# Recognizing a mixed helical surface on a DUF305 protein

A helix that mixes small nonpolar residues with charged ones poses a double problem: a partner must cover the hydrocarbon closely while accommodating the charges beside it. The DUF305 domain-containing protein from Pseudomonadota presented such a site, with alanine, methionine and isoleucine interspersed among glutamates, an aspartate and an arginine. The starting design, a 73-residue minibinder of two helices joined by a loop, lay against this surface and also touched the target's N-terminal segment.

Target sequence: MTKTKTLIATALIASVGGWGAMTLASSHDGHGNHGQIDHGAMHGADHGAQGDIPADASPSTRAYMEANEAMHTGMAIEFTGDADVDFAKGMIPHHEGAIAMAQIVLQHGEDPETRALAMEIIAAQESEIAFLRDWLAARGH

Starting binder: DDDDADDDRRLRIKMRTFIRILELAVENLRDLKAKGASKGDIAKAKRLAARLAAKARRKLVAFLRWYLRRRAQ

Computed backbone of the complex, before any changes:
Amino acid sequence: MTKTKTLIATALIASVGGWGAMTLASSHDGHGNHGQIDHGAMHGADHGAQGDIPADASPSTRAYMEANEAMHTGMAIEFTGDADVDFAKGMIPHHEGAIAMAQIVLQHGEDPETRALAMEIIAAQESEIAFLRDWLAARGH
Amino acid sequence: DDDDADDDRRLRIKMRTFIRILELAVENLRDLKAKGASKGDIAKAKRLAARLAAKARRKLVAFLRWYLRRRAQ
């Protein structure tokens, strides 16, 4: 089977089978698999690395402050003067920060509406990062 | 054929986005149950997840129809 025919078949299966899997999972209780893809994970060494985080910060506050710092650092790009290239280079770390914050909400938040928004943010912005990375690669960046 | 490779990548991205929403929705529901969320909150989470999944599925199906028509030419 050619790569194209395989891709088409996989897309058809995903479009039909995804509903079935979601329906079954939502009706079936008892599995506590927490697949944490954690971009904002805490690291052990903290001597001056994260200045200004209060010692009594909650786990979620600490996670948000770290995500914010990482986003700020990543967005400090060297501008090329090409507005399209600079947009792509800057928006990747910006989106990574937004995804990290959305993951923190899914880790620590309790409200179904903010958690649903977080899921939408993660999925949409992962797709946009993939586009931006491919767009940059096509231009030799 | 370069256009074909780009279209294949775009289709894979649409598929990945839909599957990602399903993964997140399953994990979210299980986590809410583990945290002791109310039956009302769990029901609301199910409805919101179904809307997100349906939206992503429609985008995938729409792109797949365009993709198939283009390759039939």
């Amino acid at each position: 089977m050619t790569k194209t025919k395989t891709l088409i078949a996989t897309a058809l299966i995903a479009s039909v089978g995804g509903w079935g899997a979601m329906t079954l999972a939502s009706s079936h209780d008892g599995h506590g698999n927490h697949g944490q893809i954690d971009h904002g994970a805490m690291h052990g060494a903290d001597h001056g690395a994260q200045g200004d985080i209060p010692a009594d910060a909650s786990p979620s506050t600490r996670a948000y402050m770290e995500a914010n710092e990482a986003m700020h650092t990543g967005m400090a790009i060297e501008f090329t003067g090409d507005a399209d290239v600079d947009f792509a280079k800057g928006m990747i770390p910006h989106h990574e920060g937004a995804i990290a914050m959305a993951q923190i909400v899914l880790q620590h938040g309790e409200d179904p509406e903010t958690r649903a928004l977080a899921m939408e943010i993660i999925a949409a912005q992962e797709s946009e990062i993939a586009f931006l990375r491919d767009w940059l690669a096509a231009r030799g960046h | 054929d370069d256009d074909d490779a780009d279209d294949d990548r775009r289709l894979r991205i649409k598929m990945r986005t839909f599957i990602r929403i399903l993964e997140l929705a399953v994990e979210n529901l299980r986590d809410l149950k583990a945290k002791g969320a109310s039956k009302g909150d769990i029901a609301k989470a199910k409805r919101l997840a179904a809307r997100l999944a349906a939206k992503a599925r429609r985008k995938l199906v729409a792109f797949l129809r365009w993709y198939l028509r283009r390759r039939a030419q």

All structures were modelled, and every effect on binding came from a computed interface score rather than an experiment. Each variant carried mutations in the binder and was compared with its parent, the best design up to that point.

## Asp41 to Lys

Changing Asp41 to Lys, early in the second helix, gave a better predicted binder. The aspartate had rested against target Pro112. Lysine kept that contact and added a salt bridge to target Glu110, so the gain probably came from placing a positive charge beside an acidic loop. Elsewhere, binder Thr17 gained a hydrogen bond to target Ser127, and binder Lys35 lost one to the backbone of target Gly109. This variant became the parent.

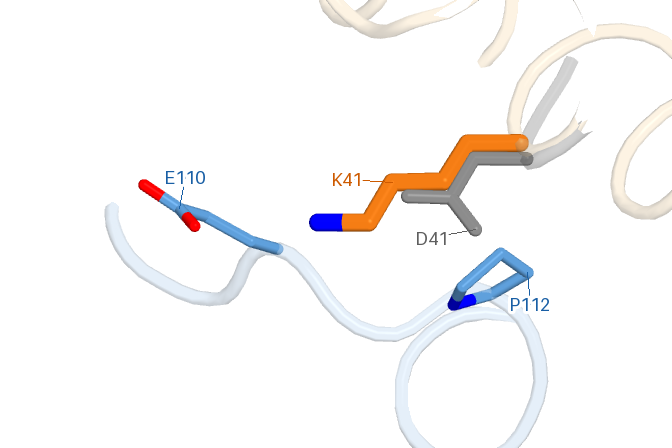
Asp41 to Lys beside Glu110 and Pro112, with the old side chain in gray, the new one in orange and target residues in blue. The close-ups each come from a single predicted structure, whose polar contacts are dashed; the description keeps to bonds found in a majority of the models.

## Lys14 to Gln

Mutation of Lys14 to Gln in the first helix was predicted to be tolerated, with essentially no change. Neither side chain made lasting contact with the target, which plausibly explained why the charge was dispensable. The parent was retained.

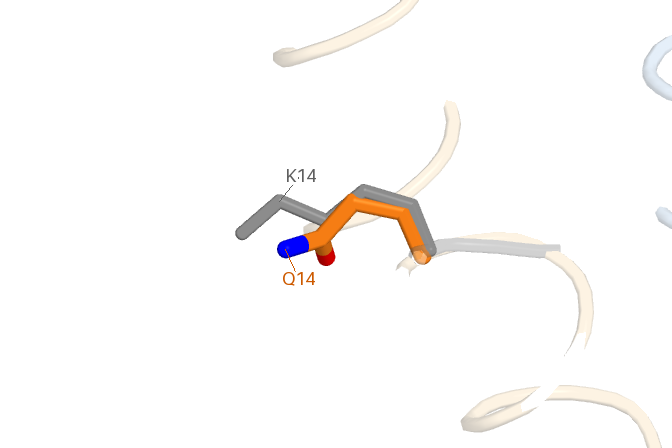
Lys14 to Gln, with no target residue near enough to be drawn.

## Leu48 to His

The Leu48 to His variant was inferior by the score and was set aside. From the second helix, leucine had covered target Pro112, Glu113 and Ala116. The variant could not be placed reliably, so its contacts were unknown, but a flat, polar imidazole probably suited this largely hydrocarbon patch less well.

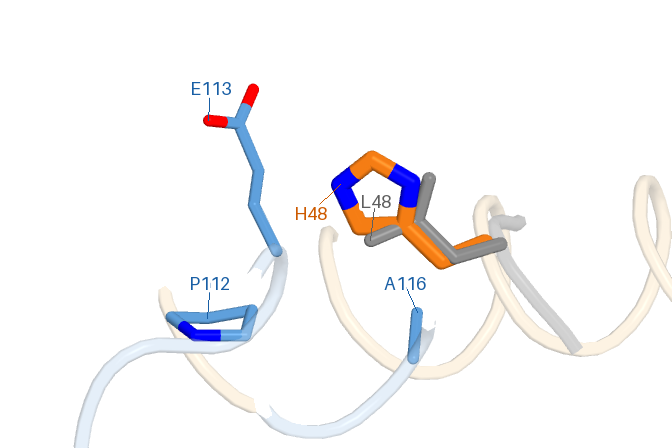
Leu48 to His near target Pro112, Glu113 and Ala116.

## Leu32 to Val

For Leu32 to Val, late in the first helix, the predicted effect was negative. Leucine had lain against target Arg115, whose methylene groups offer a nonpolar surface despite the charged tip. No dependable binding geometry emerged for valine, which may have been too short to reach. Leucine stayed.

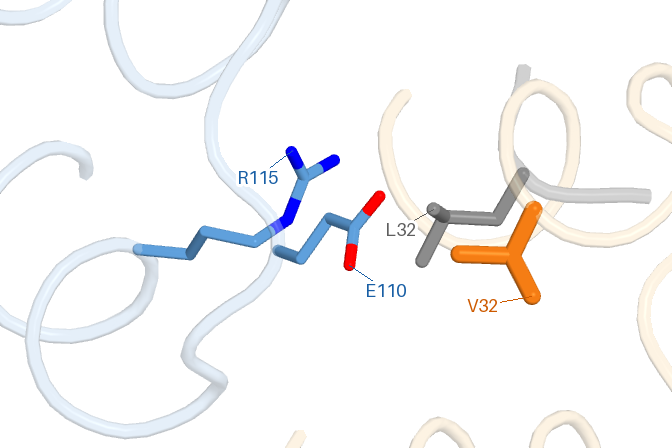
Leu32 to Val near target Glu110 and Arg115.

## Lys44 to Glu and Ala50 to Ile

Combining Lys44 to Glu with Ala50 to Ile, both in the second helix, produced a poorer predicted binder. Lysine had touched target Pro112 and formed a salt bridge with target Glu113; glutamate kept the proline contact but set like charges side by side. Isoleucine leaned on target Trp19, which alanine had only grazed. Repulsion was the likelier cause, although the mutations were not separated. Neither was kept.

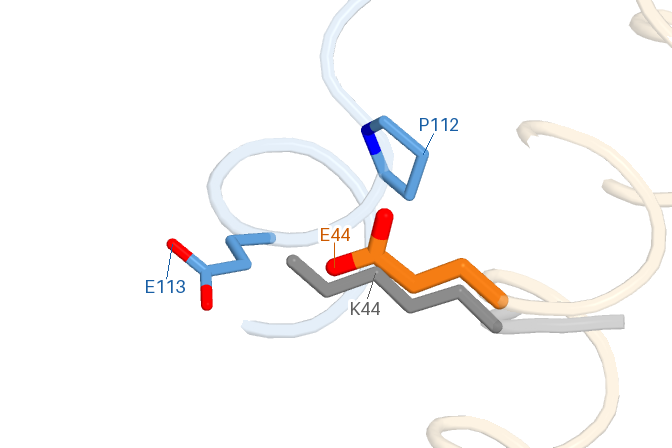
Lys44 to Glu beside target Pro112 and Glu113.

## Arg12 to Val and Arg20 to Trp

Together, Arg12 to Val and Arg20 to Trp were predicted to be severely damaging. In the parent's first helix, Arg12 had touched target Leu7, while Arg20 lay across target Ala123 and paired with target Glu126. The variant's position on the target was uncertain. Tryptophan could not have supplied the salt bridge, but the blame could not be assigned to either mutation, and both were dropped.

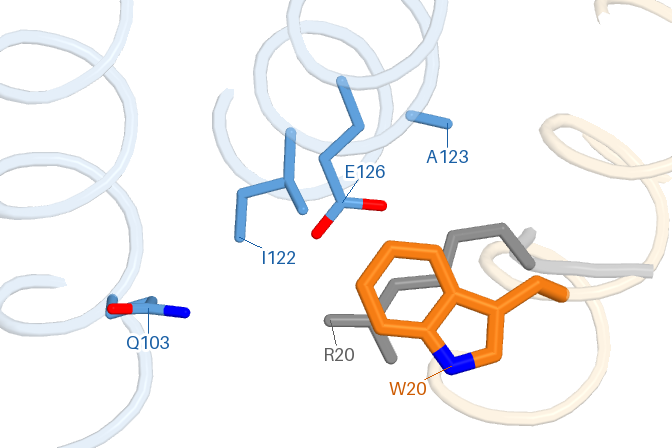
Arg20 to Trp near target Gln103, Ile122, Ala123 and Glu126, with the variant superimposed on the parent's pose.

## Ala25 to Ile

With Ala25 changed to Ile, the design was far superior by the score. This first-helix alanine had scarcely reached target Met22 and Met119, whereas isoleucine packed against both. The larger side chain apparently filled a nonpolar gap, a job made easier by the flexibility of methionine. Although the hydrogen bond from binder Thr17 to target Ser127 disappeared, the variant became the parent.

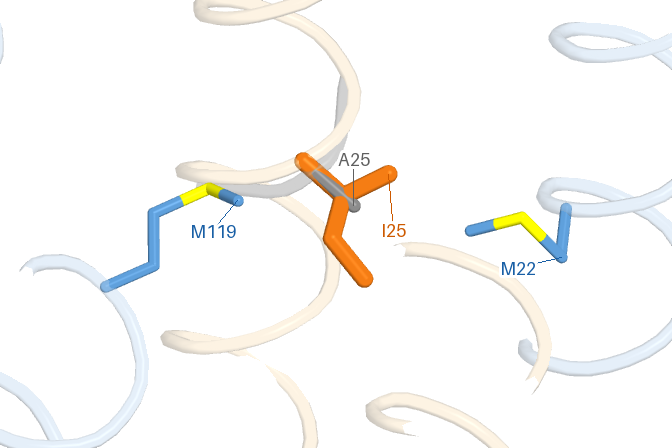
Ala25 to Ile with target Met22 and Met119.

## Arg12 to Gln and Leu32 to Met

The predicted effect of Arg12 to Gln with Leu32 to Met was positive, and both were carried forward. Each new residue kept its predecessor's partner: target Leu7 for glutamine and target Arg115 for methionine. Binder Arg57 lost its contact with target Trp19. A flexible methionine may have followed the arginine side chain more closely, but the contacts neither explained the gain nor showed which mutation produced it.

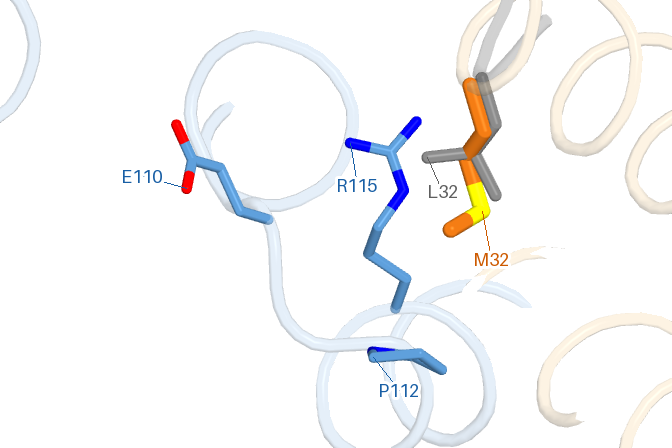
Leu32 to Met near target Glu110, Pro112 and Arg115.

## Met32 to Glu and Lys44 to Ala

Pairing Met32 to Glu with Lys44 to Ala gave a much poorer predicted binder, which was discarded. Glutamate exchanged packing on target Arg115 for a salt bridge, while alanine gave up both target Pro112 and the ion pair with target Glu113. Farther away, binder Arg9 lost its salt bridge to target Asp134, and binder Leu11 and Ile13 each lost a contact. One new ion pair apparently could not repay these combined losses.

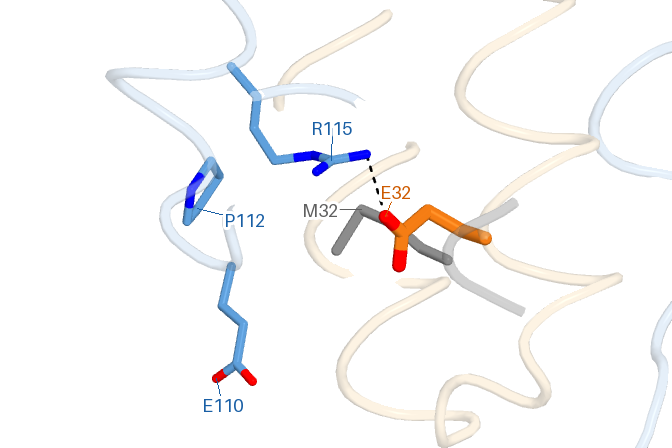
Met32 to Glu near target Glu110, Pro112 and Arg115.

## Leu64 to Ile

Replacing Leu64 with Ile, late in the second helix, left the score about level and the parent in place. Leucine had packed against target Ala11 and Leu12; isoleucine only brushed Ala11, and binder Leu11 also lost touch with that alanine. These contacts with the N-terminal segment seemed to contribute little.

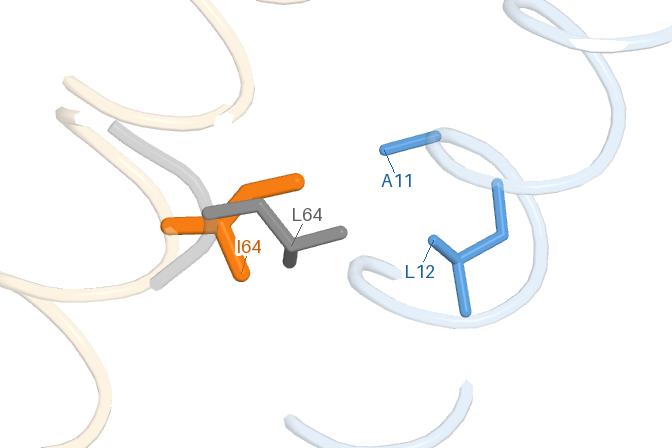
Leu64 to Ile beside target Ala11 and Leu12.

## Leu24 to Ile

Mutation of Leu24 to Ile in the first helix was predicted to be highly damaging and was not adopted. Both isomers contacted target Met119 and Ile122. The variant even added contacts, from binder Thr17 to target Ser127 and from binder Ile21 to target Met119, so the contacts did not account for the loss. Isoleucine branches nearer the backbone, which may have spoiled a close fit.

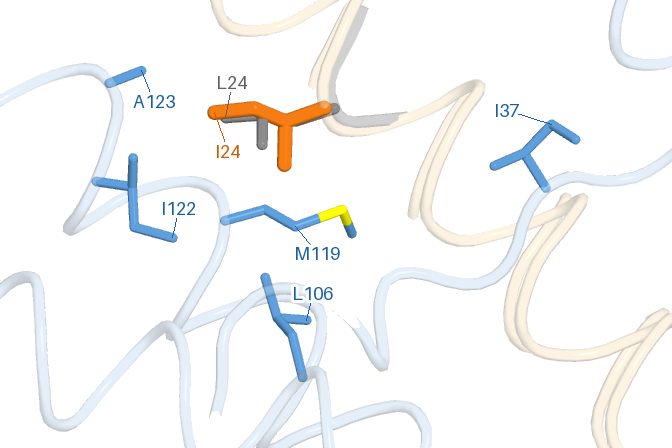
Leu24 to Ile among target Leu106, Met119, Ile122 and Ala123.

## Arg71 to Ile

Near the binder's C terminus, Arg71 to Ile had a neutral predicted effect. Arginine had rested on target Thr4, whereas isoleucine made only glancing contact with target Thr4 and Ile8. Binder Leu11 again parted from target Ala11. This end of the interface appeared permissive, and the parent was unchanged.

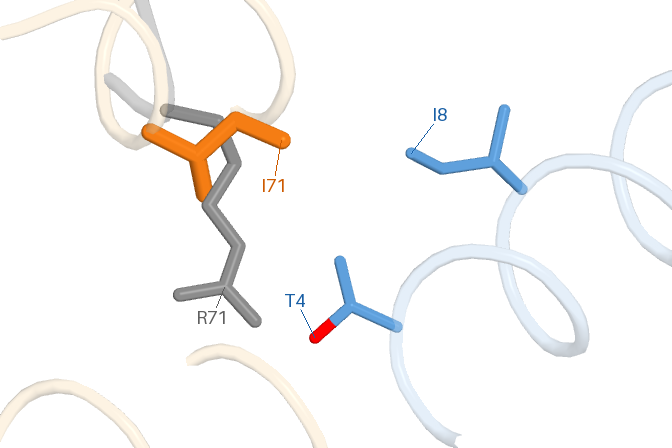
Arg71 to Ile near target Thr4 and Ile8.

## Ala37 to Met and Leu68 to Arg

The combination of Ala37 to Met and Leu68 to Arg was predicted to be advantageous and became the parent. From the binder's loop, methionine reached target Glu110, which alanine had not engaged. In the second helix, arginine abandoned leucine's contact with target Ile8. The binder also shifted, and its Leu11, Met15 and Leu22 lost contacts with the target's N-terminal segment. The new loop contact may have helped, but its effect could not be separated from the other mutation or the movement.

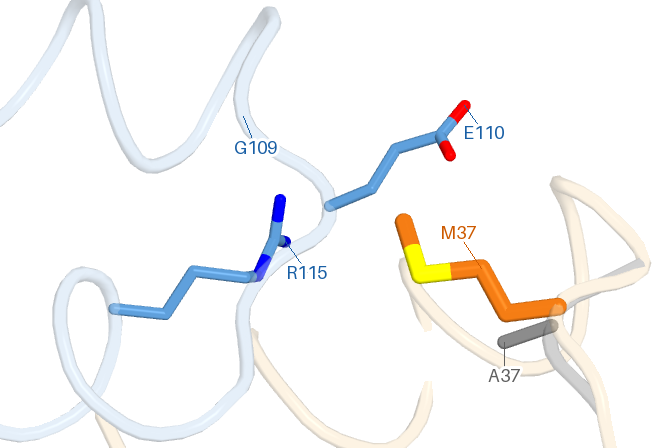
Ala37 to Met near target Gly109, Glu110 and Arg115, with the old binder superimposed on the new pose.

## Arg20 to Glu

Changing Arg20 to Glu yielded a design that was inferior by the score. The packing on target Ala123 and salt bridge to target Glu126 gave way to two neighboring carboxylates. The binder moved, and its Ile21 gained contact with target Met119. Together with the earlier tryptophan variant, this suggested that Glu126 favored a positive partner. Arginine was retained.

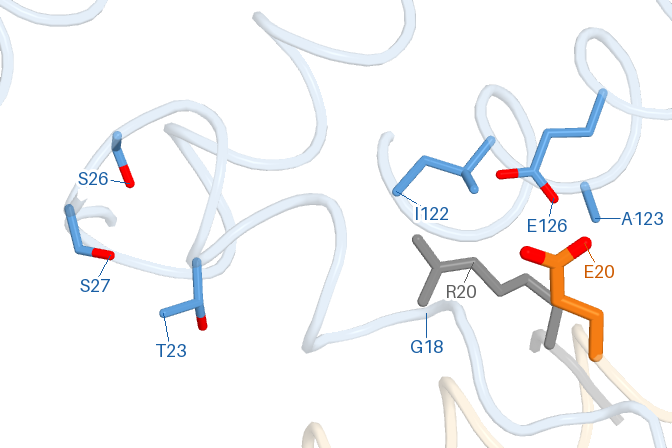
Arg20 to Glu near target Ile122, Ala123 and Glu126.

## Ile13 to Leu and Glu23 to Lys

Ile13 to Leu and Glu23 to Lys, both in the first helix, were predicted to be tolerated without gain. Leucine kept isoleucine's contact with target Ala130 but not that with target Ser127, and neither residue at position 23 engaged the target. In a shifted pose, binder Thr17 regained its hydrogen bond to Ser127 while binder Arg20 packed less against target Glu126. These small changes may have cancelled, and the parent stood.

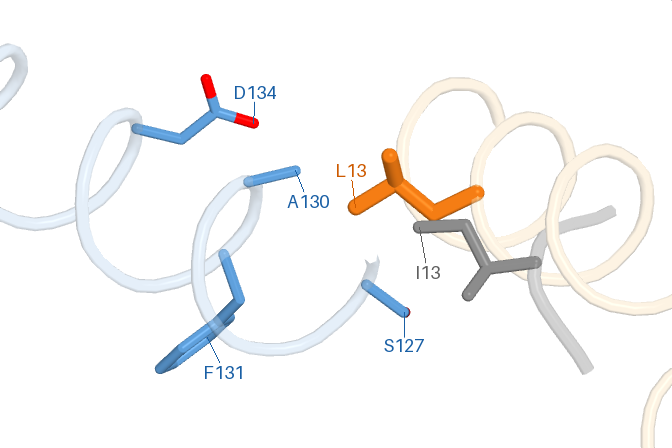
Ile13 to Leu near target Ser127, Ala130, Phe131 and Asp134.

## Asp8 to Thr and Thr17 to Tyr

Introducing Asp8 to Thr and Thr17 to Tyr in the first helix gave a comparable predicted binder. Asp8 had just grazed target Thr4 and Leu7, and its replacement made no persistent contact. Tyrosine extended the contact at position 17 from target Ala123 to Ala124 as the binder shifted. The ring was evidently accommodated, but the pair offered no net benefit and was not kept.

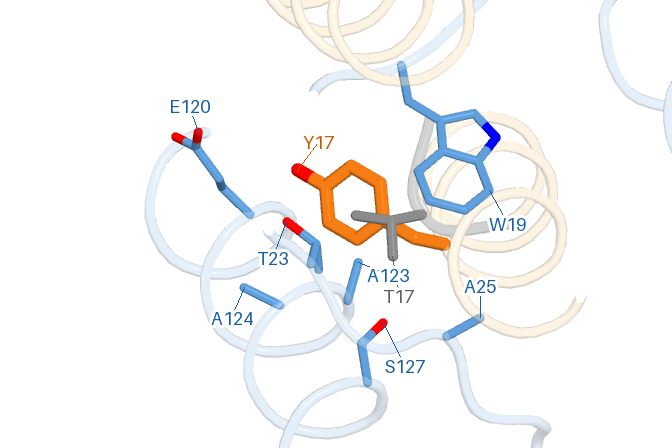
Thr17 to Tyr near target Glu120, Ala123, Ala124 and Ser127.

## Asn28 to Thr

For Asn28 to Thr in the first helix, the predicted effect was strongly negative. Asparagine had hydrogen-bonded to target Arg115 while touching target Met119. Threonine preserved only the methionine contact, although binder Ile25 gained one with target Met22. Its shorter side chain probably could not place an oxygen where the arginine needed it. Asparagine stayed.

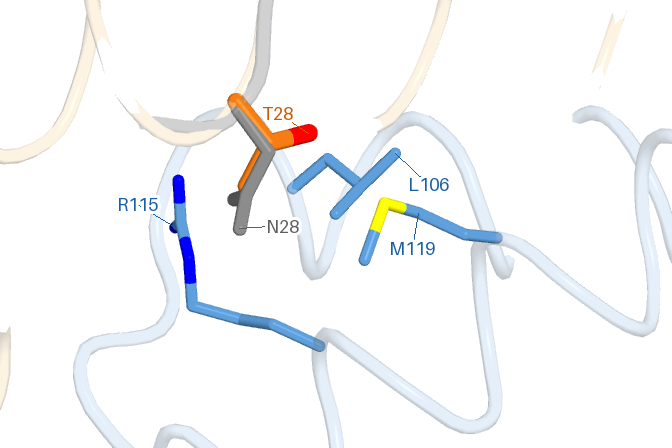
Asn28 to Thr near target Leu106, Arg115 and Met119, with the old binder superimposed on the new pose.

## What the target asked of a binder

The best design combined Arg12 to Gln, Ala25 to Ile, Leu32 to Met, Ala37 to Met, Asp41 to Lys and Leu68 to Arg. It was far superior to the start by the score, and its interface was modelled with confidence.

Final binder: DDDDADDDRRLQIKMRTFIRILELIVENLRDMKAKGMSKGKIAKAKRLAARLAAKARRKLVAFLRWYRRRRAQ

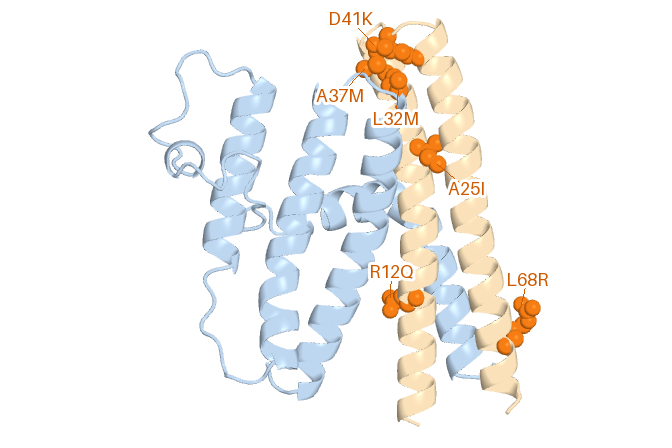
The final complex, with the target in pale blue, the binder in pale orange and side chains that differ from the start as orange spheres.

The predictions favored a closely fitted nonpolar center: binder Leu24 and Ile25 against target Met119, and binder Leu48 over target Pro112 and Ala116. Target Arg115 was best served by a hydrogen bond from binder Asn28 and a long nonpolar side chain at position 32, with binder Asp31 supplying a salt bridge.

Around that center, they favored positive charge, with binder Lys41, Lys44 and Arg20 facing target Glu110, Glu113 and Glu126, respectively. Binder Arg9 and Lys55 also formed salt bridges but were never varied, and the support for Lys44, Met32 and Met37 came only from paired mutations. Binder positions 14, 64 and 71 appeared forgiving.

The predictions argued against acids facing the target's glutamates, histidine at position 48, and branching close to the backbone at positions 24, 28 and 32. Since isoleucine was favored at position 25 and disfavored at 24, the shape of each side chain appeared to matter as much as its hydrophobicity.